The starting design is a 74-residue minibinder that lays one strand alongside a strand of its target, a Roadblock/LC7 domain-containing protein from Arachidicoccus, and rests its second helix against a neighbouring surface.

Target sequence: MGGSDNSNISWVNRQQPVRWVYDFELAGRDQKNDLLMLTSGVFQLLLHKGSLLLTEEGIILQNKAGQPEAQITFDQMATIFMGYDELYPARLTKNFGFFWAPIRITLTNHQQIYLIIYGSMGLIIRNKWWFEKLKQLLDTAR

Starting binder sequence: QEEVETANGTRFSEQPPTPRTQRHDRGWAQLRRILRRRFPGMDPDDLDELTDEAYFFLALALGEDALNDLLEAA

The binder's second strand makes backbone hydrogen bonds with target Ala78, Ile80 and Met82, while its second helix brings acidic and aromatic side chains to the interface. Residues numbered above 74 always belong to the target. Every structure and every effect on binding described here is computed, not measured.

Round 1 puts glutamate in place of binder Ala7, and predicted affinity is essentially unchanged. Either residue in this loop touches target Asp139 and hydrogen-bonds to it through the backbone, which needs no particular side chain. The starting sequence remains the working design, the best so far and the base for each new mutation.

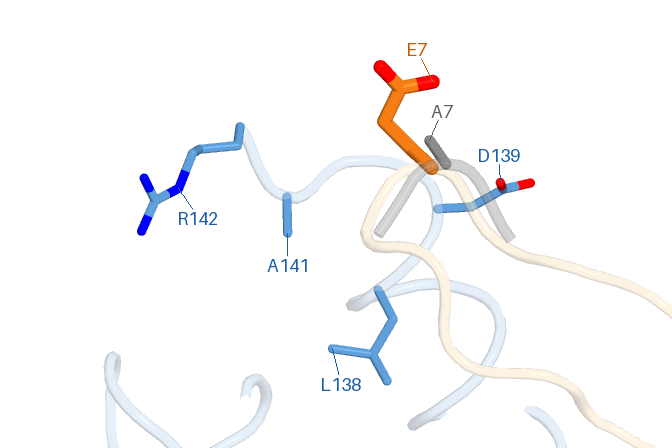
Glutamate (new side chain, orange) in place of binder Ala7 (old side chain, gray), with target Leu138 and Asp139 in blue. The close-ups each come from a single predicted structure, whose polar contacts are dashed; the text follows the consensus of the predictions, so the two can differ.

In round 2, aspartate in place of binder Glu14 ranks about the same and is not kept. The shorter acid on the second strand still touches target Met82 and Phe131 but loses the salt bridge to Lys128, suggesting that this bridge contributes little.

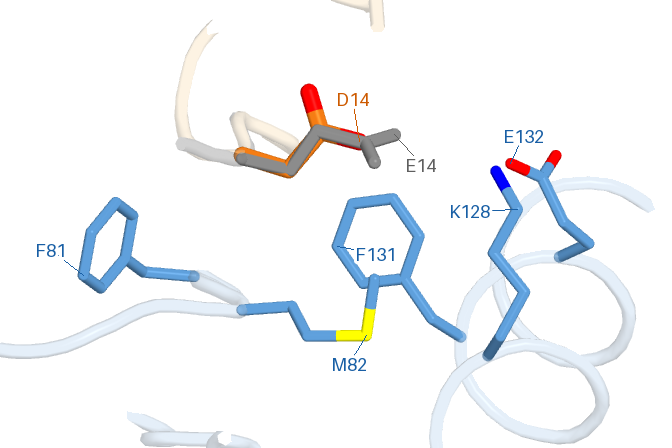
Aspartate in place of binder Glu14, near target Met82, Lys128 and Phe131.

Round 3 tries isoleucine in place of binder Glu49, with a large predicted loss. From the second helix, glutamate forms a salt bridge with target Arg126 and hydrogen-bonds to both the backbone and side chain of Ser120. Nonpolar isoleucine can do neither and only grazes Arg126. Binder Asp45 and Asp48 also lose contacts, so Glu49 may steady this whole stretch.

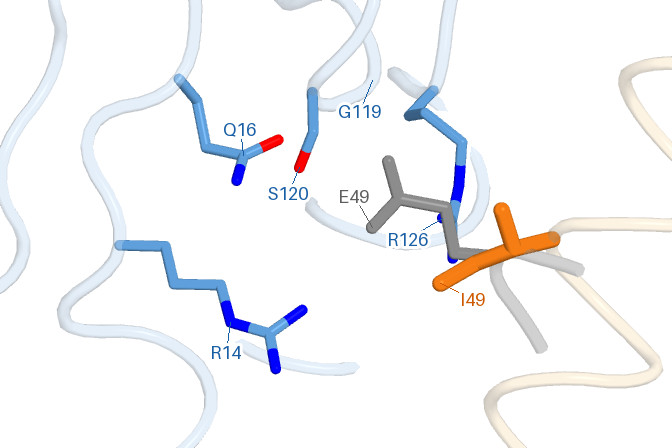
Isoleucine in place of binder Glu49, beside target Ser120 and Arg126.

Round 4 combines lysine in place of binder Ala7, glutamate in place of Ser13 and valine in place of Glu53, and ranks far worse. Glu13 gains contact with target Thr79 and Val53 with Met121, but the binder loop loses its backbone hydrogen bonds to Leu138 and Asp139. That may be the cost, though no single mutation can be blamed.

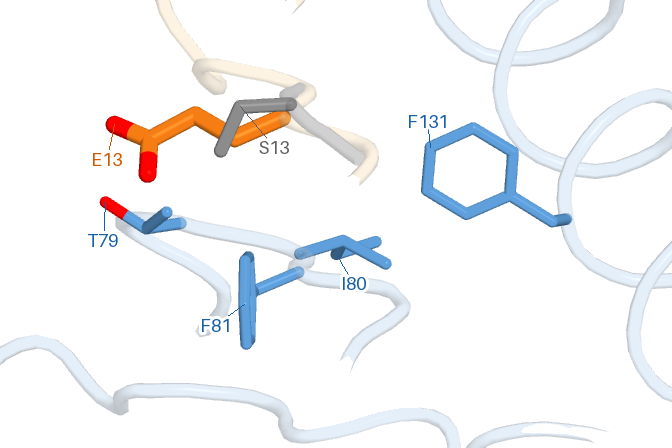
Glutamate in place of binder Ser13, with target Thr79, Ile80 and Phe81.

With glutamate in place of binder Thr21 in round 5, predicted affinity is higher. Threonine, in the first helix, has no lasting contact with the target, and glutamate only brushes Phe99, so the contacts do not explain the gain. The mutation enters the working design.

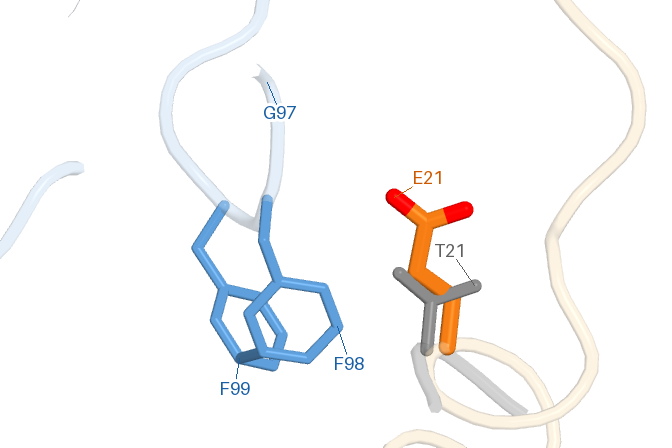
Glutamate in place of binder Thr21, near target Phe98 and Phe99.

Round 6 sets tryptophan in place of binder Asp52, and predicted affinity is much lower. This second-helix position trades a salt bridge with target Arg126 for contact with Trp100. Aromatic packing appears to be a poor substitute for the charge pair.

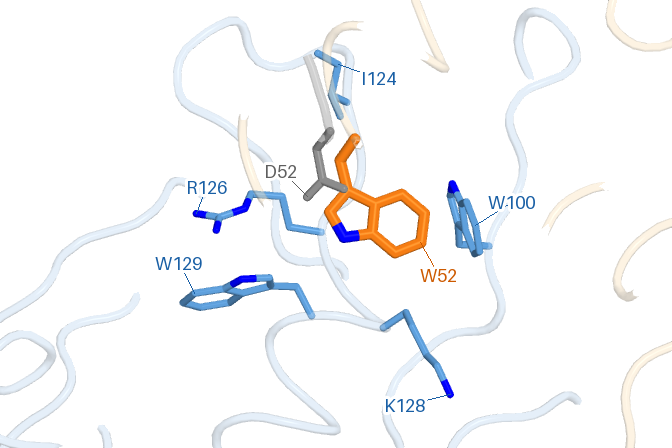
Tryptophan in place of binder Asp52, with target Trp100 and Arg126.

Isoleucine in place of binder Ser13, in round 7, leaves the ranking about level. The strand keeps its backbone bonds to target Ile80 and Met82, and the larger side chain reaches Thr79 and Phe81. Losses nearby, including the bond from binder Asn8 to Leu138, may offset that packing. Serine stays.

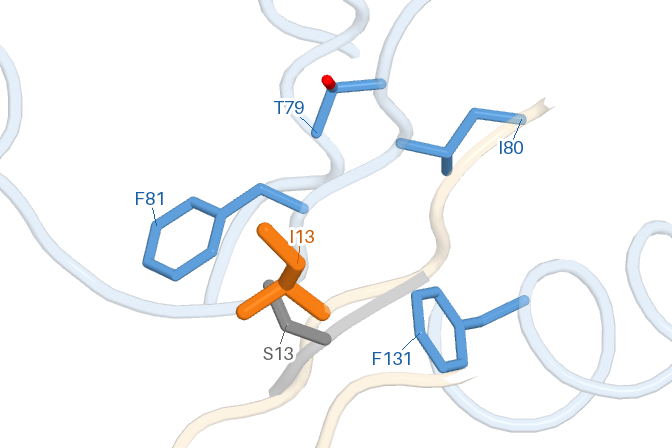
Isoleucine in place of binder Ser13, beside target Thr79 and Phe81.

Round 8 introduces aspartate in place of binder Asn8, phenylalanine in place of Glu14 and valine in place of Arg20, for a large predicted loss. The loop position gives up its backbone bond to target Leu138. The strand position keeps Phe131 but loses Met82 and Lys128, and the short valine in the first helix misses Phe98, where arginine rests. Any of these could contribute.

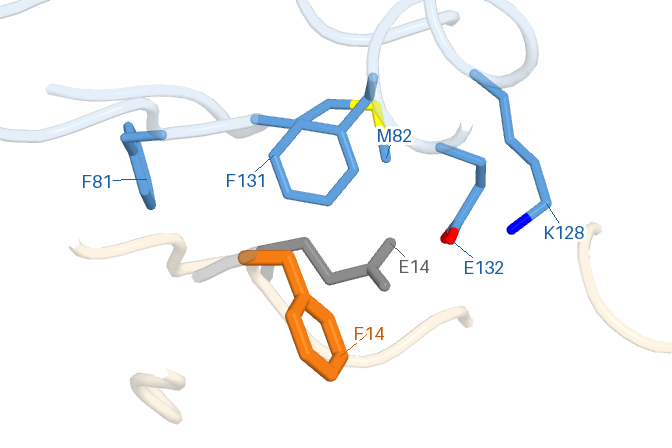
Phenylalanine in place of binder Glu14, with target Met82, Lys128 and Phe131.

In round 9, the design with valine in place of binder Ser13, histidine in place of Asp45 and tyrosine in place of Asp48 ranks far worse. Valine preserves the strand pairing. On the second helix, histidine forfeits salt bridges to target Arg14 and Lys133, and tyrosine drops the hydrogen bond to Trp129. Both rings find new partners, including target Trp11, but the small acids probably suit this positively charged patch better.

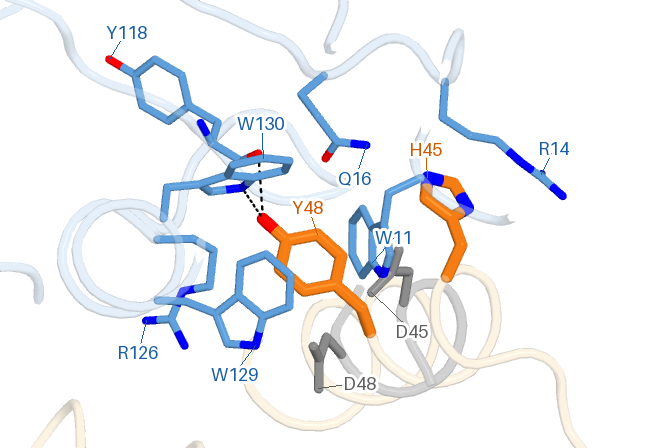
Histidine and tyrosine in place of binder Asp45 and Asp48, near target Trp11, Arg14 and Trp129, with the old binder laid onto the new pose.

Round 10 puts aspartate in place of binder Asn8, valine in place of Glu14 and lysine in place of Glu49, and predicted affinity is far lower. The complex is too uncertain for its contacts to be read. Lysine could be repelled by target Arg126, the partner of Glu49, but its effect is not isolated.

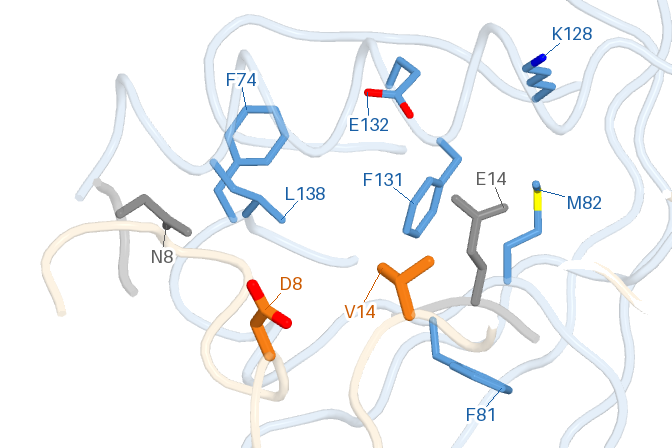
Valine and aspartate in place of binder Glu14 and Asn8, with target Met82, Phe131 and Leu138.

Round 11, with isoleucine in place of binder Ala7, brings no clear predicted change. Isoleucine loses the backbone bond to target Asp139 and lies against Lys135, Leu138 and Asp139, the very residues that binder Thr6 now releases. Packing seems to be transferred rather than added, and alanine is retained.

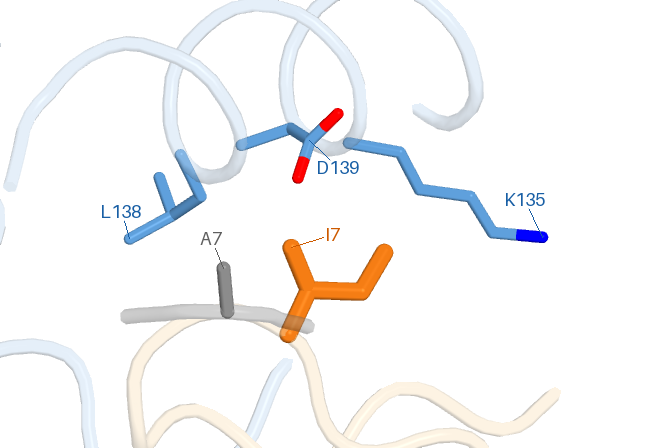
Isoleucine in place of binder Ala7, by target Lys135, Leu138 and Asp139, with the old binder laid onto the new pose.

In round 12, valine in place of binder Ser13 ranks about the same and is set aside. It keeps the backbone bonds and adds contact with target Phe81. Since valine alone is tolerated, the loss in round 9 probably comes from one or both helix mutations.

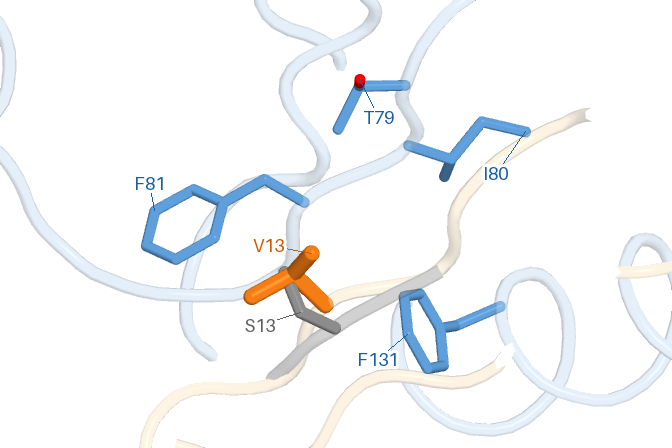
Valine in place of binder Ser13, with target Thr79, Ile80 and Phe81.

Round 13 combines arginine in place of binder Glu14, serine in place of Pro17 and alanine in place of Leu70, for a predicted gain. Arginine keeps the packing on target Met82 and Phe131 and removes an acid from beside Glu132, although it brings positive charge near Lys128. That lysine now pairs with binder Asp25. Positions 17, in a loop, and 70, in the third helix, make no stable target contact before or after. The credit cannot be divided, and all three mutations join the working design.

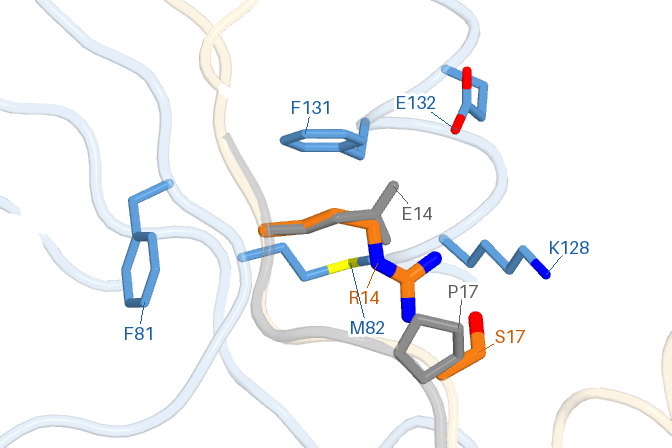
Arginine and serine in place of binder Glu14 and Pro17, with target Lys128, Phe131 and Glu132.

Aspartate in place of binder Glu49 ranks worse in round 14. It keeps the salt bridge to target Arg126 but, being one carbon shorter, loses the hydrogen bonds to Ser120. Reach appears to matter here as well as charge.

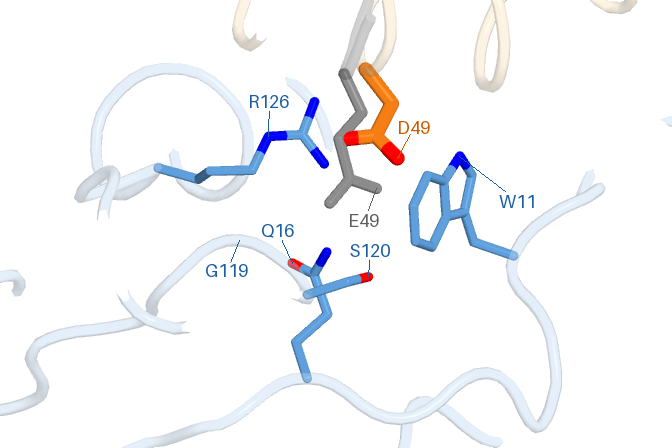
Aspartate in place of binder Glu49, near target Trp11, Ser120 and Arg126.

Round 15 tries lysine in place of binder Arg14, histidine in place of Gln15 and valine in place of Glu21, and the predicted loss is large. Lysine gains a salt bridge to target Glu132, while histidine keeps the hydrogen bonds of glutamine but loses Phe81. In the working design, Glu21 now touches Phe99 and pairs with Lys128, and valine does neither. These losses plausibly outweigh the new bridge.

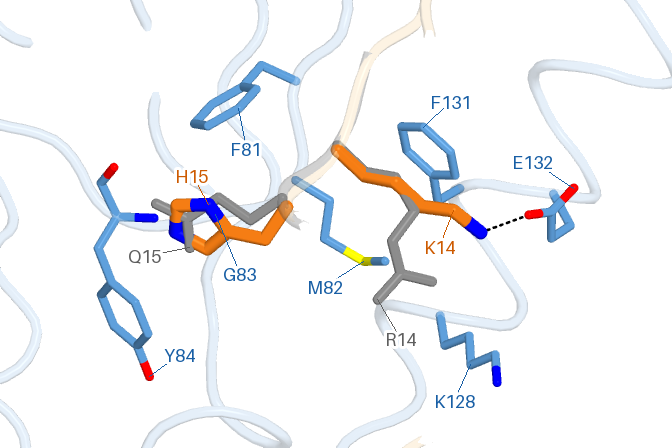
Histidine and lysine in place of binder Gln15 and Arg14, with target Phe81, Met82 and Glu132.

With isoleucine in place of binder Glu64 in round 16, predicted affinity is lower. Both side chains touch target Phe98 from the third helix. Elsewhere, binder Phe56 gains contact with Phe98 and binder Asp45 stops packing against target Trp11, but these shifts offer no clear explanation.

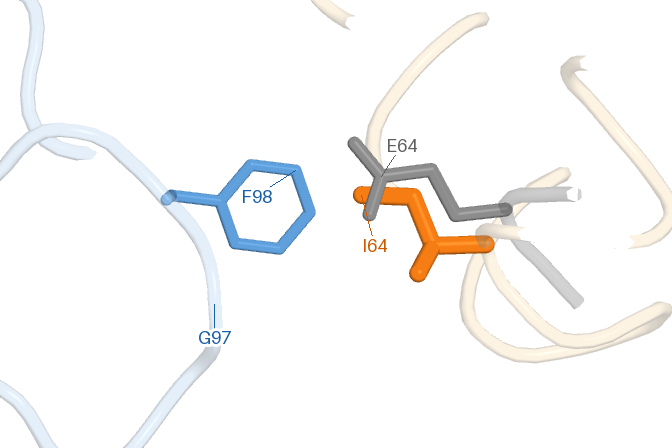
Isoleucine in place of binder Glu64, beside target Gly97 and Phe98.

Round 17 puts arginine in place of binder Glu5, asparagine in place of Glu21 and alanine in place of Glu49, and ranks worse. Arginine, on the first strand, hardly reaches target Asp139. Asparagine exchanges Phe99 and the Lys128 bridge for contact with Trp100, and alanine loses the bonds to Ser120 and Arg126. The result fits a role for both helix glutamates without separating them.

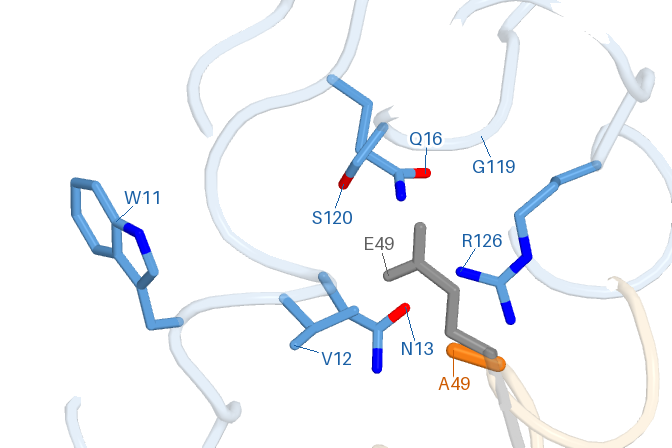
Alanine in place of binder Glu49, with target Asn13, Ser120 and Arg126.

In round 18, leucine in place of binder Arg11, glutamate in place of Ser13 and glutamate in place of Arg20 give a predicted loss. Strand pairing survives, and contact with target Thr79 passes from position 11 to 13. Position 20 leaves Phe98, as in round 8, which hints that the long arginine is useful there.

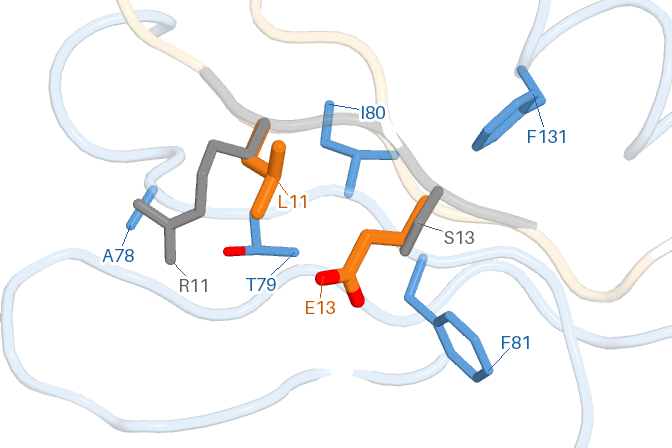
Glutamate and leucine in place of binder Ser13 and Arg11, along target Ala78 to Phe81.

Round 19 sets valine in place of binder Ser13 in the current working design, and predicted affinity holds about steady. Valine again keeps the backbone bonds and touches target Phe81 without evident benefit, so it is not adopted.

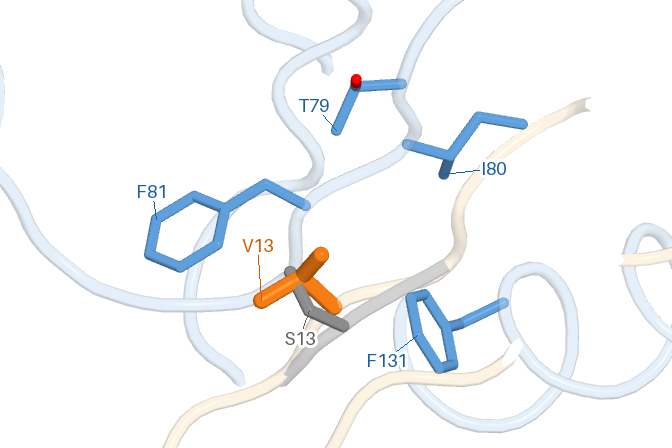
Valine in place of binder Ser13, near target Thr79 and Phe81.

The best design overall is that of round 13, which ranks far better than the start and has a confidently predicted interface. It carries glutamate in place of Thr21, arginine in place of Glu14, serine in place of Pro17 and alanine in place of Leu70.

Final binder sequence: QEEVETANGTRFSRQPSTPREQRHDRGWAQLRRILRRRFPGMDPDDLDELTDEAYFFLALALGEDALNDALEAA

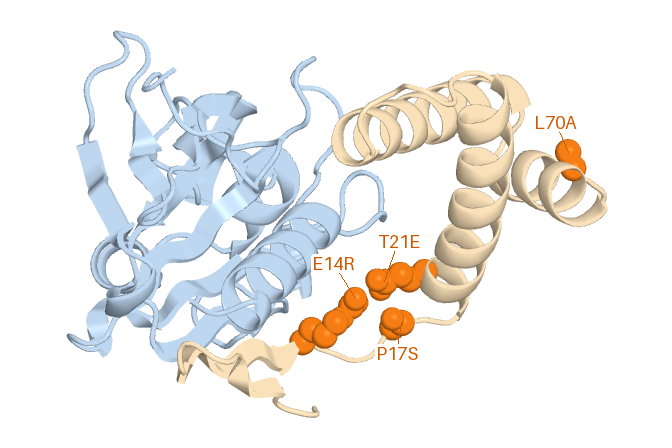
The final complex, with the target pale blue, the binder pale orange and side chains that differ from the start as orange spheres.

The predictions favor a binder that pairs a strand with this target and presents acids to its basic residues. Binder positions 11, 13 and 15 supply the backbone pairing. Binder Thr6, Thr10 and Phe12, never varied, pack around target Leu138, with the phenylalanine also covering Ile80, Phe131 and Leu134. Extra hydrophobic bulk at binder positions 7 and 13 brings no predicted benefit.

On the second helix, the clearest preferences are glutamate at 49, long enough to reach both Ser120 and Arg126, and aspartate over a bulky ring at 52. Combined mutations also point to small acids at 45 and 48. Elsewhere on the binder, the predictions favor glutamate at 21 and 64 and, less certainly, arginine at 20 and the set of Arg14, Ser17 and Ala70. The main thing to avoid is exchanging the helices' interface acids for hydrophobic or aromatic residues, which lowers predicted affinity even when new packing appears.